Q: What is the target, and where does the binder sit?

A: It is a protein kinase domain-containing protein from Rhabditida, possibly just one domain of it. A 63-residue minibinder sits on a patch of helices and neighbouring loops. All structures and outcomes here are computed predictions, untested by experiment.

Q: The target sequence is: MKCVYRHDRAPLFERLSTNFFQAAWGLEYLHAKNVLHRDIAARNCLYGDNKVKISDFGLTREGTVYQMDPHKRVPIRWLAPETLRMAIYTQKTDVFSYGIMCWEIYNNGIEPYPGMTVAEVNQNVKEGYRMELPANVHPDIQTYIKVRCWSENPNDRYSMADLAKHLQRTLQIPRPKFVENPHNRQ

The starting binder is: RFNGSPEERERLFRLFEELAREYGIPPEIVDFVFNFFYTRARRAGVDDPEEATREFLRKLHSR

Structure prediction before any mutation:
């Protein structure tokens, strides 16, 4: 198992670049199959524990909209504003959570919104508050996260396909060709 | 029949990796997609983890 989230001595950016693209491409793949992840966070790339009941591994649900049981414990710090308001999950709420995971990675795995309670996070994010990335993050990556992951309007956010493409161009890393499943062309 | 051991996870990952290759899933994302599957299958407590692995990939491929 590869650890996205290790407290070791390797330069953080080098480890992050690999895991960023693996997560982006993996999420792009799931979205192309109309599968919502609904639990994107750095901890879930290693040892995630999602308490949602999934009778069929999440594959039988439509990838466009999902409404969560209001009695279920939810990872508030990773949720998009529309999820916080209305318990709605879409591909664009996965994109928002991907941005939160990127923030975690750039901040050595500290919990999102340091110093804020769950209630404060819920209220402030719904009102438009967003975290800052470290100043040494590439300016285009800052824009992809702050604007294209975290925009209030889901339609202003990129799809994971667009995000992966722009990350690939900015960081000059070859993108895997999985959008056209080779078995499906036969 | 999940026991949650590292040995179980490793066995399932090897099966998953082999089948994912056959289905054309790029190796760069296999770990991510496996983790998506494994965390959910373990929480659901499926009776036959190896069969669950095969069924997940079959269903995912057919979508």
């Amino acid at each position: 198992m590869k650890c996205v989230y290790r407290h070791d001595r390797a330069p953080l950016f080098e480890r992050l670049s690999t895991n960023f693209f693996q997560a982006a491409w993996g999420l792009e793949y799931l979205h192309a199959k109309n599968v919502l992840h609904r639990d994107i966070a750095a901890r879930n790339c290693l040892y995630g524990d999602n308490k949602v009941k999934i009778s069929d591994f999440g594959l039988t649900r439509e990838g466009t909209v999902y409404q969560m049981d209001p009695h279920k414990r939810v990872p508030i710090r990773w949720l998009a504003p529309e999820t916080l308001r209305m318990a709605i999950y879409t591909q664009k709420t996965d994109v928002f959570s991907y941005g939160i995971m990127c923030w975690e990675i750039y901040n050595n795995g500290i919990e999102p919104y340091p110093g804020m309670t769950v209630a404060e996070v819920n209220q402030n994010v719904k009102e438009g508050y967003r975290m800052e990335l470290p100043a040494n993050v590439h300016p285009d990556i800052q824009t992809y996260i702050k604007v294209r992951c975290w925009s209030e309007n889901p339609n202003d956010r990129y799809s994971m396909a667009d995000l992966a493409k722009h990350l690939q161009r900015t960081l000059q890393i070859p993108r895997p060709k999985f959008v056209e499943n080779p078995h499906n062309r036969q | 029949r999940f026991n949650g051991s590292p040995e179980e996870r490793e066995r399932l990952f090897r099966l998953f990796e082999e089948l994912a290759r056959e289905y054309g899933i790029p190796p760069e994302i296999v770990d991510f997609v496996f983790n998506f599957f494994y965390t959910r299958a373990r929480r659901a407590g499926v009776d036959d983890p190896e069969e669950a692995t095969r069924e997940f990939l079959r269903k995912l491929h057919s979508r």

What holds them together?

A: On the binder's second helix, Ile29, Phe32 and Phe36 cover a largely nonpolar target surface including Trp25, Gly26, Leu27, Tyr29, Leu30 and His37. The binder's Leu60 and Arg63 meet the target around Lys33. Each step is compared with the template, the best design so far.

Q: Claim: Val33Leu binds better than the template. Agree or disagree?

A: Disagree; predicted binding is about equal. Val33, in the second helix, only grazes the target's Tyr29. The longer leucine rests against Tyr29 and Leu30, but the added contact brings no clear gain. Valine stays.

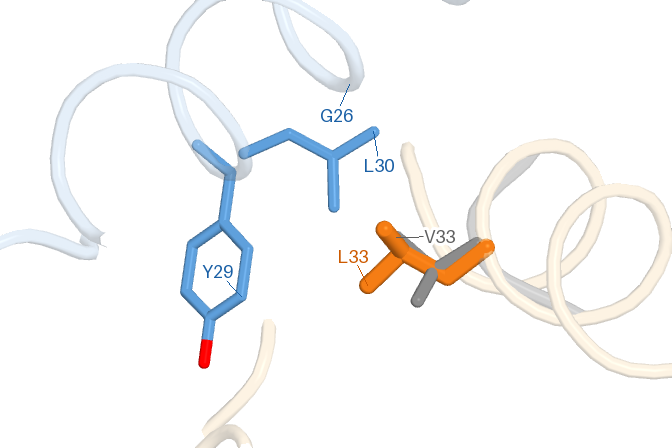
Val33Leu near target Gly26, Tyr29 and Leu30, with the old side chain gray, the new one orange and target residues blue. Each close-up shows one of several predicted models, with close polar atoms joined by dashes; the discussion ignores those that don't recur across predictions.

Q: Does Arg63Tyr weaken the binder's hold?

A: Yes, the modelled hold is reduced. The terminal arginine hydrogen-bonds to the target backbone at Lys33, Asn34 and Leu59. Tyrosine still lies against Lys33 and Val35 and reaches Arg61, but loses those bonds, which packing apparently cannot replace. Arginine stays.

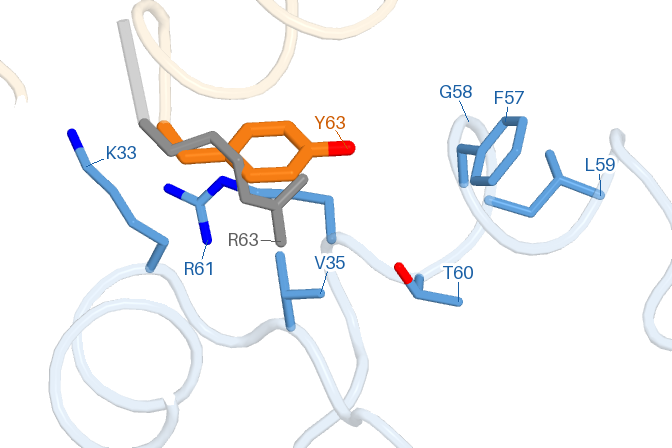
Arg63Tyr near target Lys33, Val35, Leu59 and Arg61.

Q: True or false: Glu22Gln/Ile29Tyr would favor binding.

A: False; the pair is predicted to disfavor it and is dropped. Glu22, in the first helix, has no lasting contact, whereas Ile29 fits against the target's Trp25, Gly26 and Tyr29. A bulky ring may crowd that spot, but the variant cannot be placed reliably, and neither change is isolated.

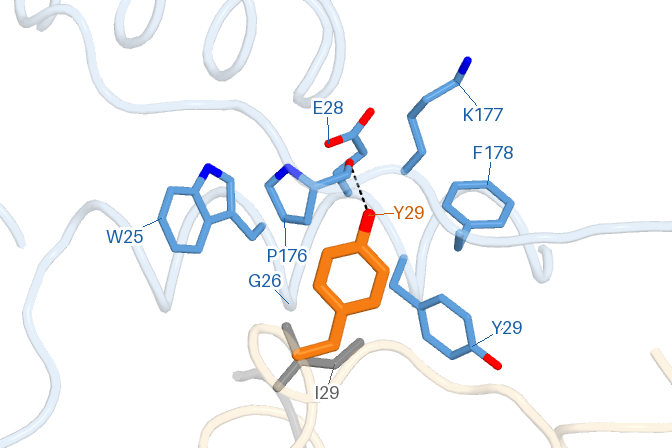
Ile29Tyr near target Trp25, Gly26 and Tyr29.

Q: Asn35Trp/Arg63Thr improves on the template. Agree?

A: Disagree; predicted binding is far worse, so both are discarded. Asn35, in the second helix, brushes the target's Asn44. Tryptophan adds much bulk there, while threonine is probably too short for Arg63's backbone hydrogen bonds. With the binder's placement uncertain, either could be responsible.

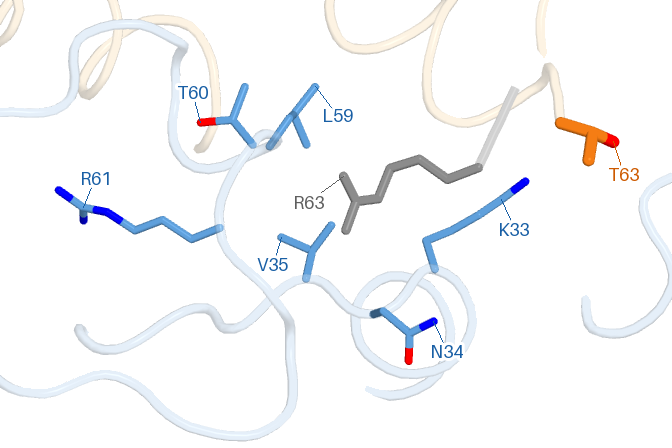
Arg63Thr, laid onto the earlier pose, near target Lys33, Asn34 and Leu59.

Q: Does Glu22Tyr loosen the hold?

A: No, the computed hold is about the same. Where glutamate has no steady partner, tyrosine just skims the target's Pro182 and His183, probably burying too little surface to matter. The template stands.

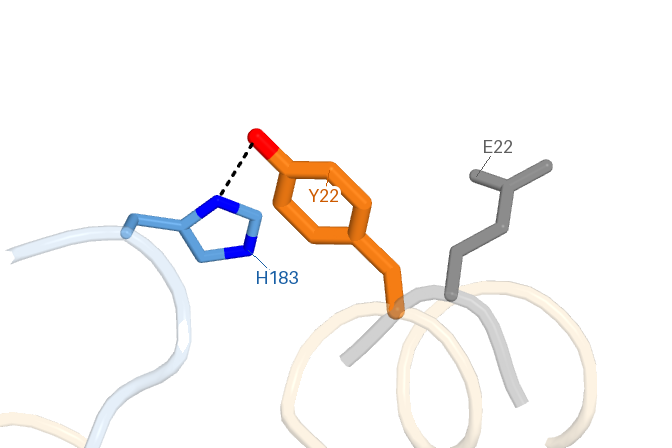
Glu22Tyr near target His183.

Q: True or false: Leu60Phe would favor binding.

A: False; modelled binding is worse. Leu60, in the third helix, nestles against the target's Tyr29 and Lys33. Phenylalanine adds Leu30 and Val35, but the binder moves, and its Pro26, Ala41 and Phe56 lose contact with the target's Pro176, Phe57 and Leu59, respectively. The ring seems to gain locally at the expense of the wider fit. Leucine stays.

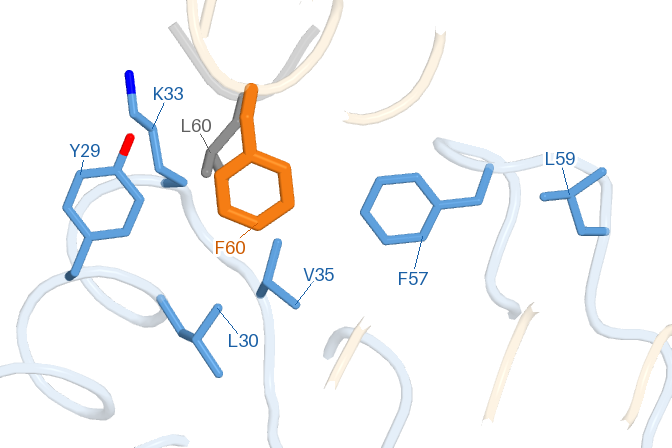
Leu60Phe near target Tyr29, Leu30, Lys33 and Val35.

Q: Claim: Arg9Gln/Asp31Trp is the better binder. Agree or disagree?

A: Disagree; it is predicted to bind worse and is set aside. Arg9, in the first helix, grazes the target's Met1, and Asp31, in the second, has no stable contact. Tryptophan might not fit, but no dependable pose emerges to separate the two changes.

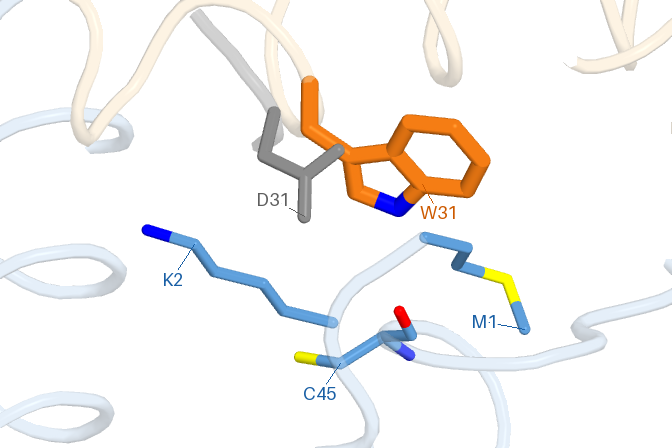
Asp31Trp, laid onto the earlier pose, near target Met1, Lys2 and Cys45.

Q: Does Lys59Asp reduce the hold?

A: No, the predicted hold becomes firmer, making this the new template. Both side chains at this third-helix position only brush the target's Leu59, so contacts do not explain the gain. Reversing the charge might alter interactions within the binder.

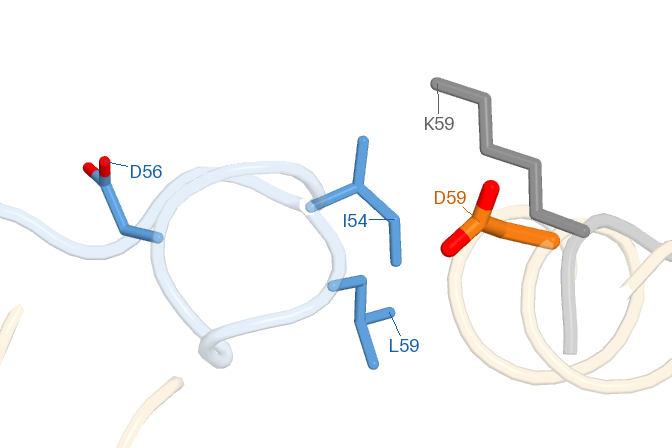
Lys59Asp near target Ile54, Asp56 and Leu59.

Q: True or false: Glu28Leu/His61Gln would help binding.

A: False; computed binding is far worse, and neither is kept. Glu28, in the second helix, leans on the target's Trp25, while His61, in the third, lightly touches Lys33. The variant has no trustworthy pose, and these modest contacts do not explain so large a loss.

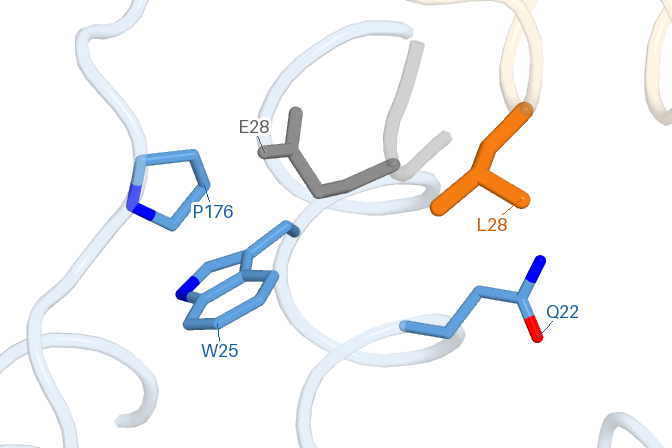
Glu28Leu, laid onto the earlier pose, near target Gln22, Trp25 and Pro176.

Q: Phe36Asp beats the template. Agree?

A: Disagree; it is expected to bind far worse. Phe36 covers the target's Leu30, Val35 and His37, and with aspartate the binder cannot be confidently positioned. A small charged group would leave that surface uncovered and be costly to bury. Phenylalanine stays.

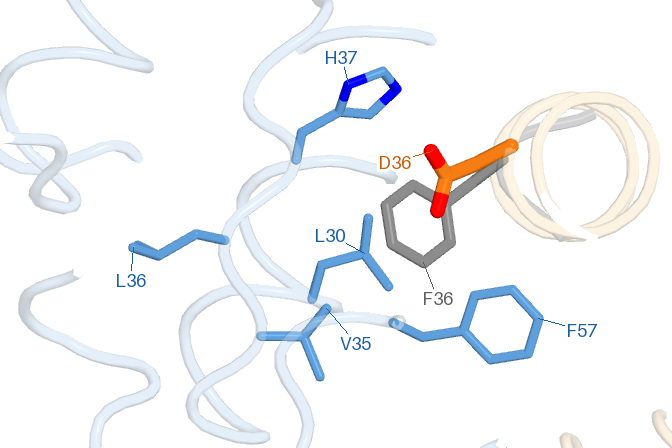
Phe36Asp, laid onto the earlier pose, near target Leu30, Val35 and His37.

Q: Does Asn3Ser/Asp31Gly weaken the hold?

A: No, the modelled hold is firmer, and both enter the template. Position 3, in the opening loop, stays clear of the target. The binder shifts, and Gly31 just meets the target's Tyr47, which aspartate does not. Removing a charged side chain may allow a closer approach, though neither change is tried alone.

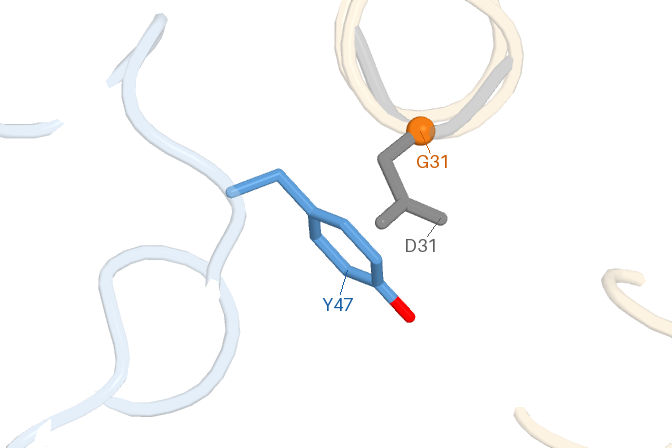
Asp31Gly near target Tyr47, with the old binder laid onto the new pose.

Q: True or false: Arg42Lys would favor binding.

A: False; it is predicted to disfavor binding, so arginine stays. Neither side chain at this second-helix position holds a target contact. Yet the binder moves, and its Phe32 loses the target's Leu30 and Cys45, suggesting an indirect cost from a swap that preserves charge.

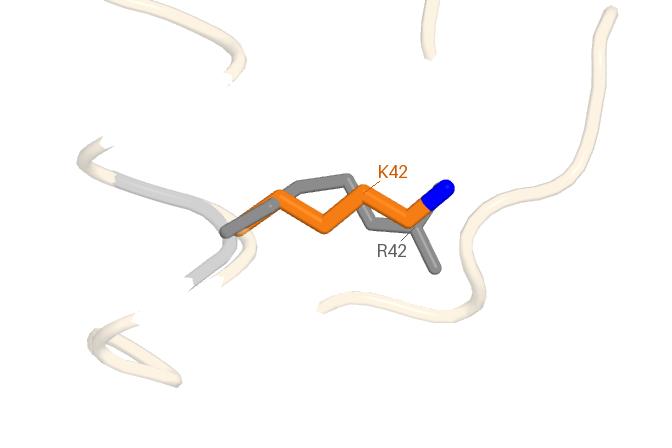
Arg42Lys, with the old binder laid onto the new pose and no target residue close enough to draw.

Q: Claim: Glu28Trp/Phe32Leu binds better. Agree or disagree?

A: Disagree; predicted binding is far worse, and the pair is dropped. Tryptophan, like glutamate, rests on the target's Trp25. In a shifted pose, Leu32 keeps Ala23, Gly26 and Leu27 but loses the ring's reach to Leu30, His37, Ile40 and Cys45. That underfilled pocket is the likelier cause, though this pair cannot establish it.

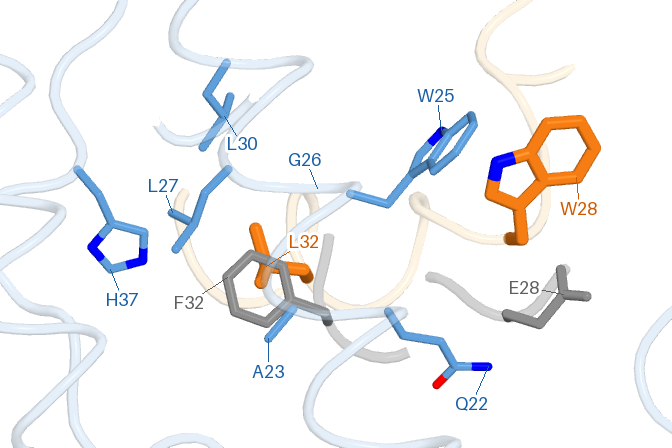
Glu28Trp/Phe32Leu near target Ala23, Trp25, Gly26, Leu27 and His37.

Q: Does Ala44Arg reduce the hold?

A: No, the computed hold strengthens, and Arg44 joins the template. The binder resettles, but neither residue at this second-helix position steadily touches the target, so direct contacts offer no explanation.

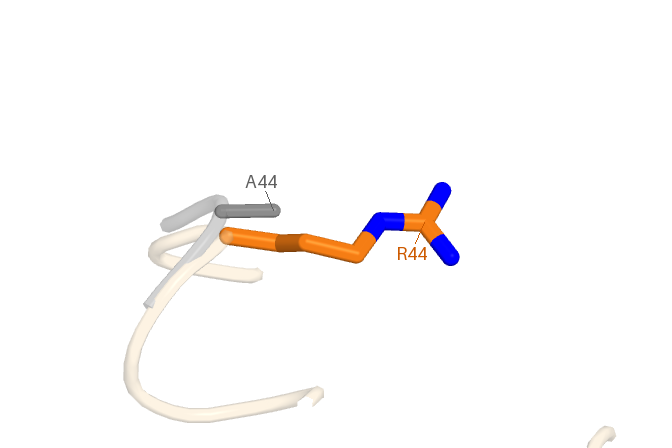
Ala44Arg, with no target residue close enough to draw.

Q: True or false: Val33Pro/Arg43Lys would favor binding.

A: False; modelled binding is far worse, so both are left out. Val33 skims the target's Tyr29 and Leu30, while Arg43, further along the same helix, forms a salt bridge with Asp39 and lies against Arg73. Proline lacks a backbone NH and may break the helix, and lysine may bridge less well. Without a reliable pose, their effects remain entangled.

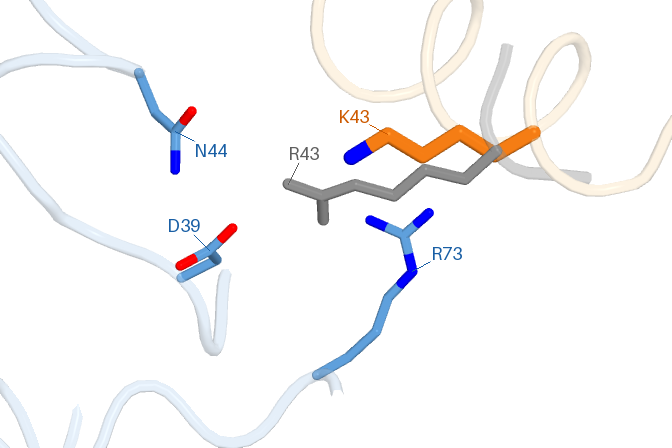
Arg43Lys, laid onto the earlier pose, near target Asp39, Asn44 and Arg73.

Q: Phe32Met improves on the template. Agree?

A: Disagree; it is predicted to bind far worse. The binder shifts, and methionine retains only Gly26 and Leu27 from the target pocket that phenylalanine fills. This lone change suggests that being hydrophobic is not enough, and that the broad, rigid ring matters. Phenylalanine stays.

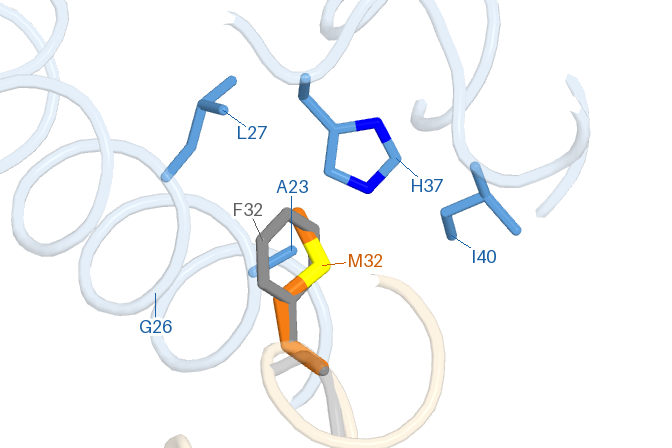
Phe32Met near target Ala23, Gly26, Leu27, His37 and Ile40, with the old binder laid onto the new pose.

Q: Does Phe36Gln loosen the hold?

A: Yes, the predicted hold is greatly reduced, and the template stands. Glutamine still meets the target's Leu30 and His37, but loses Val35 as the binder moves. Taken with aspartate, this suggests the patch needs a large nonpolar partner and that even an uncharged polar one suits it poorly.

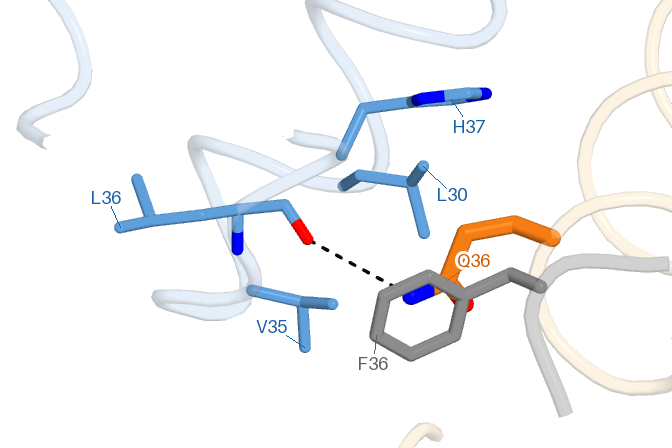
Phe36Gln near target Leu30, Val35 and His37.

Q: True or false: Glu28Leu/Phe32Tyr would favor binding.

A: False; computed binding is far worse, and neither is adopted. The changes affect Glu28's contact with the target's Trp25 and the pocket around Phe32, and no convincing pose results. Tyrosine's hydroxyl may be hard to bury, but Glu28Leu also appears in an earlier steep loss, so the cause stays open.

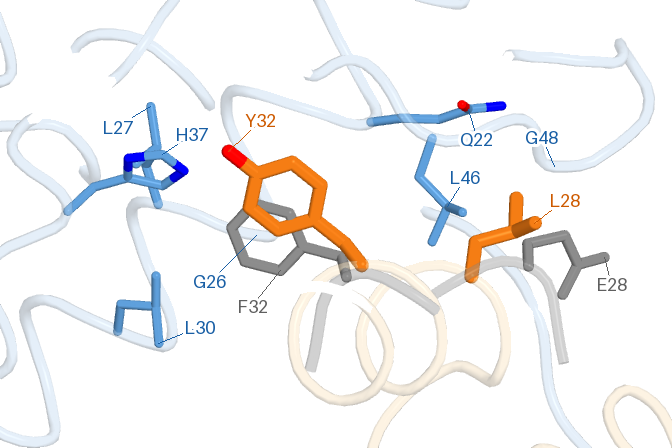
Glu28Leu/Phe32Tyr near target Gln22, Gly26, Leu27, Leu30 and His37.

Q: Which design is best overall?

A: The one carrying Asn3Ser/Asp31Gly/Ala44Arg/Lys59Asp, predicted to bind far better than the start, with a confidently modelled interface. Its sequence is: RFSGSPEERERLFRLFEELAREYGIPPEIVGFVFNFFYTRARRRGVDDPEEATREFLRDLHSR

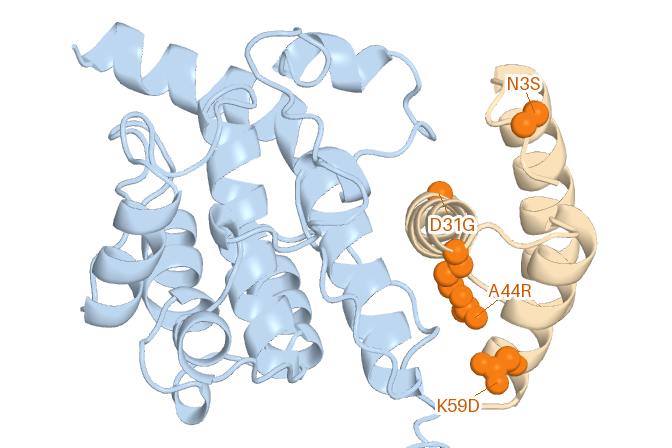
The whole final complex, with the target pale blue, the binder pale orange and side chains that differ from the start as orange spheres.

Q: What does this target want from a binder?

A: The predictions favor a hydrophobic core built on the binder's Phe32, filling the pocket between target Ala23 and Cys45, and Phe36, covering Leu30, Val35 and His37. The binder's Ile29 and Leu60 flank it against target Tyr29, with leucine preferred to phenylalanine at 60.

Around that core, the favored design hydrogen-bonds to the target backbone through Asn35, Arg40 and Arg63, and pairs Arg43 with target Asp39. Of these, only Arg63 is changed alone. The gains come from positions with little or no direct contact: Asp59, Arg44, and Gly31 together with Ser3.

The predictions argue against methionine at 32, polar groups at 36, lysine at 42 and tyrosine at 63. Paired changes also cast doubt on replacing Glu28, adding bulk at 29, 31 or 35, and putting proline in the second helix.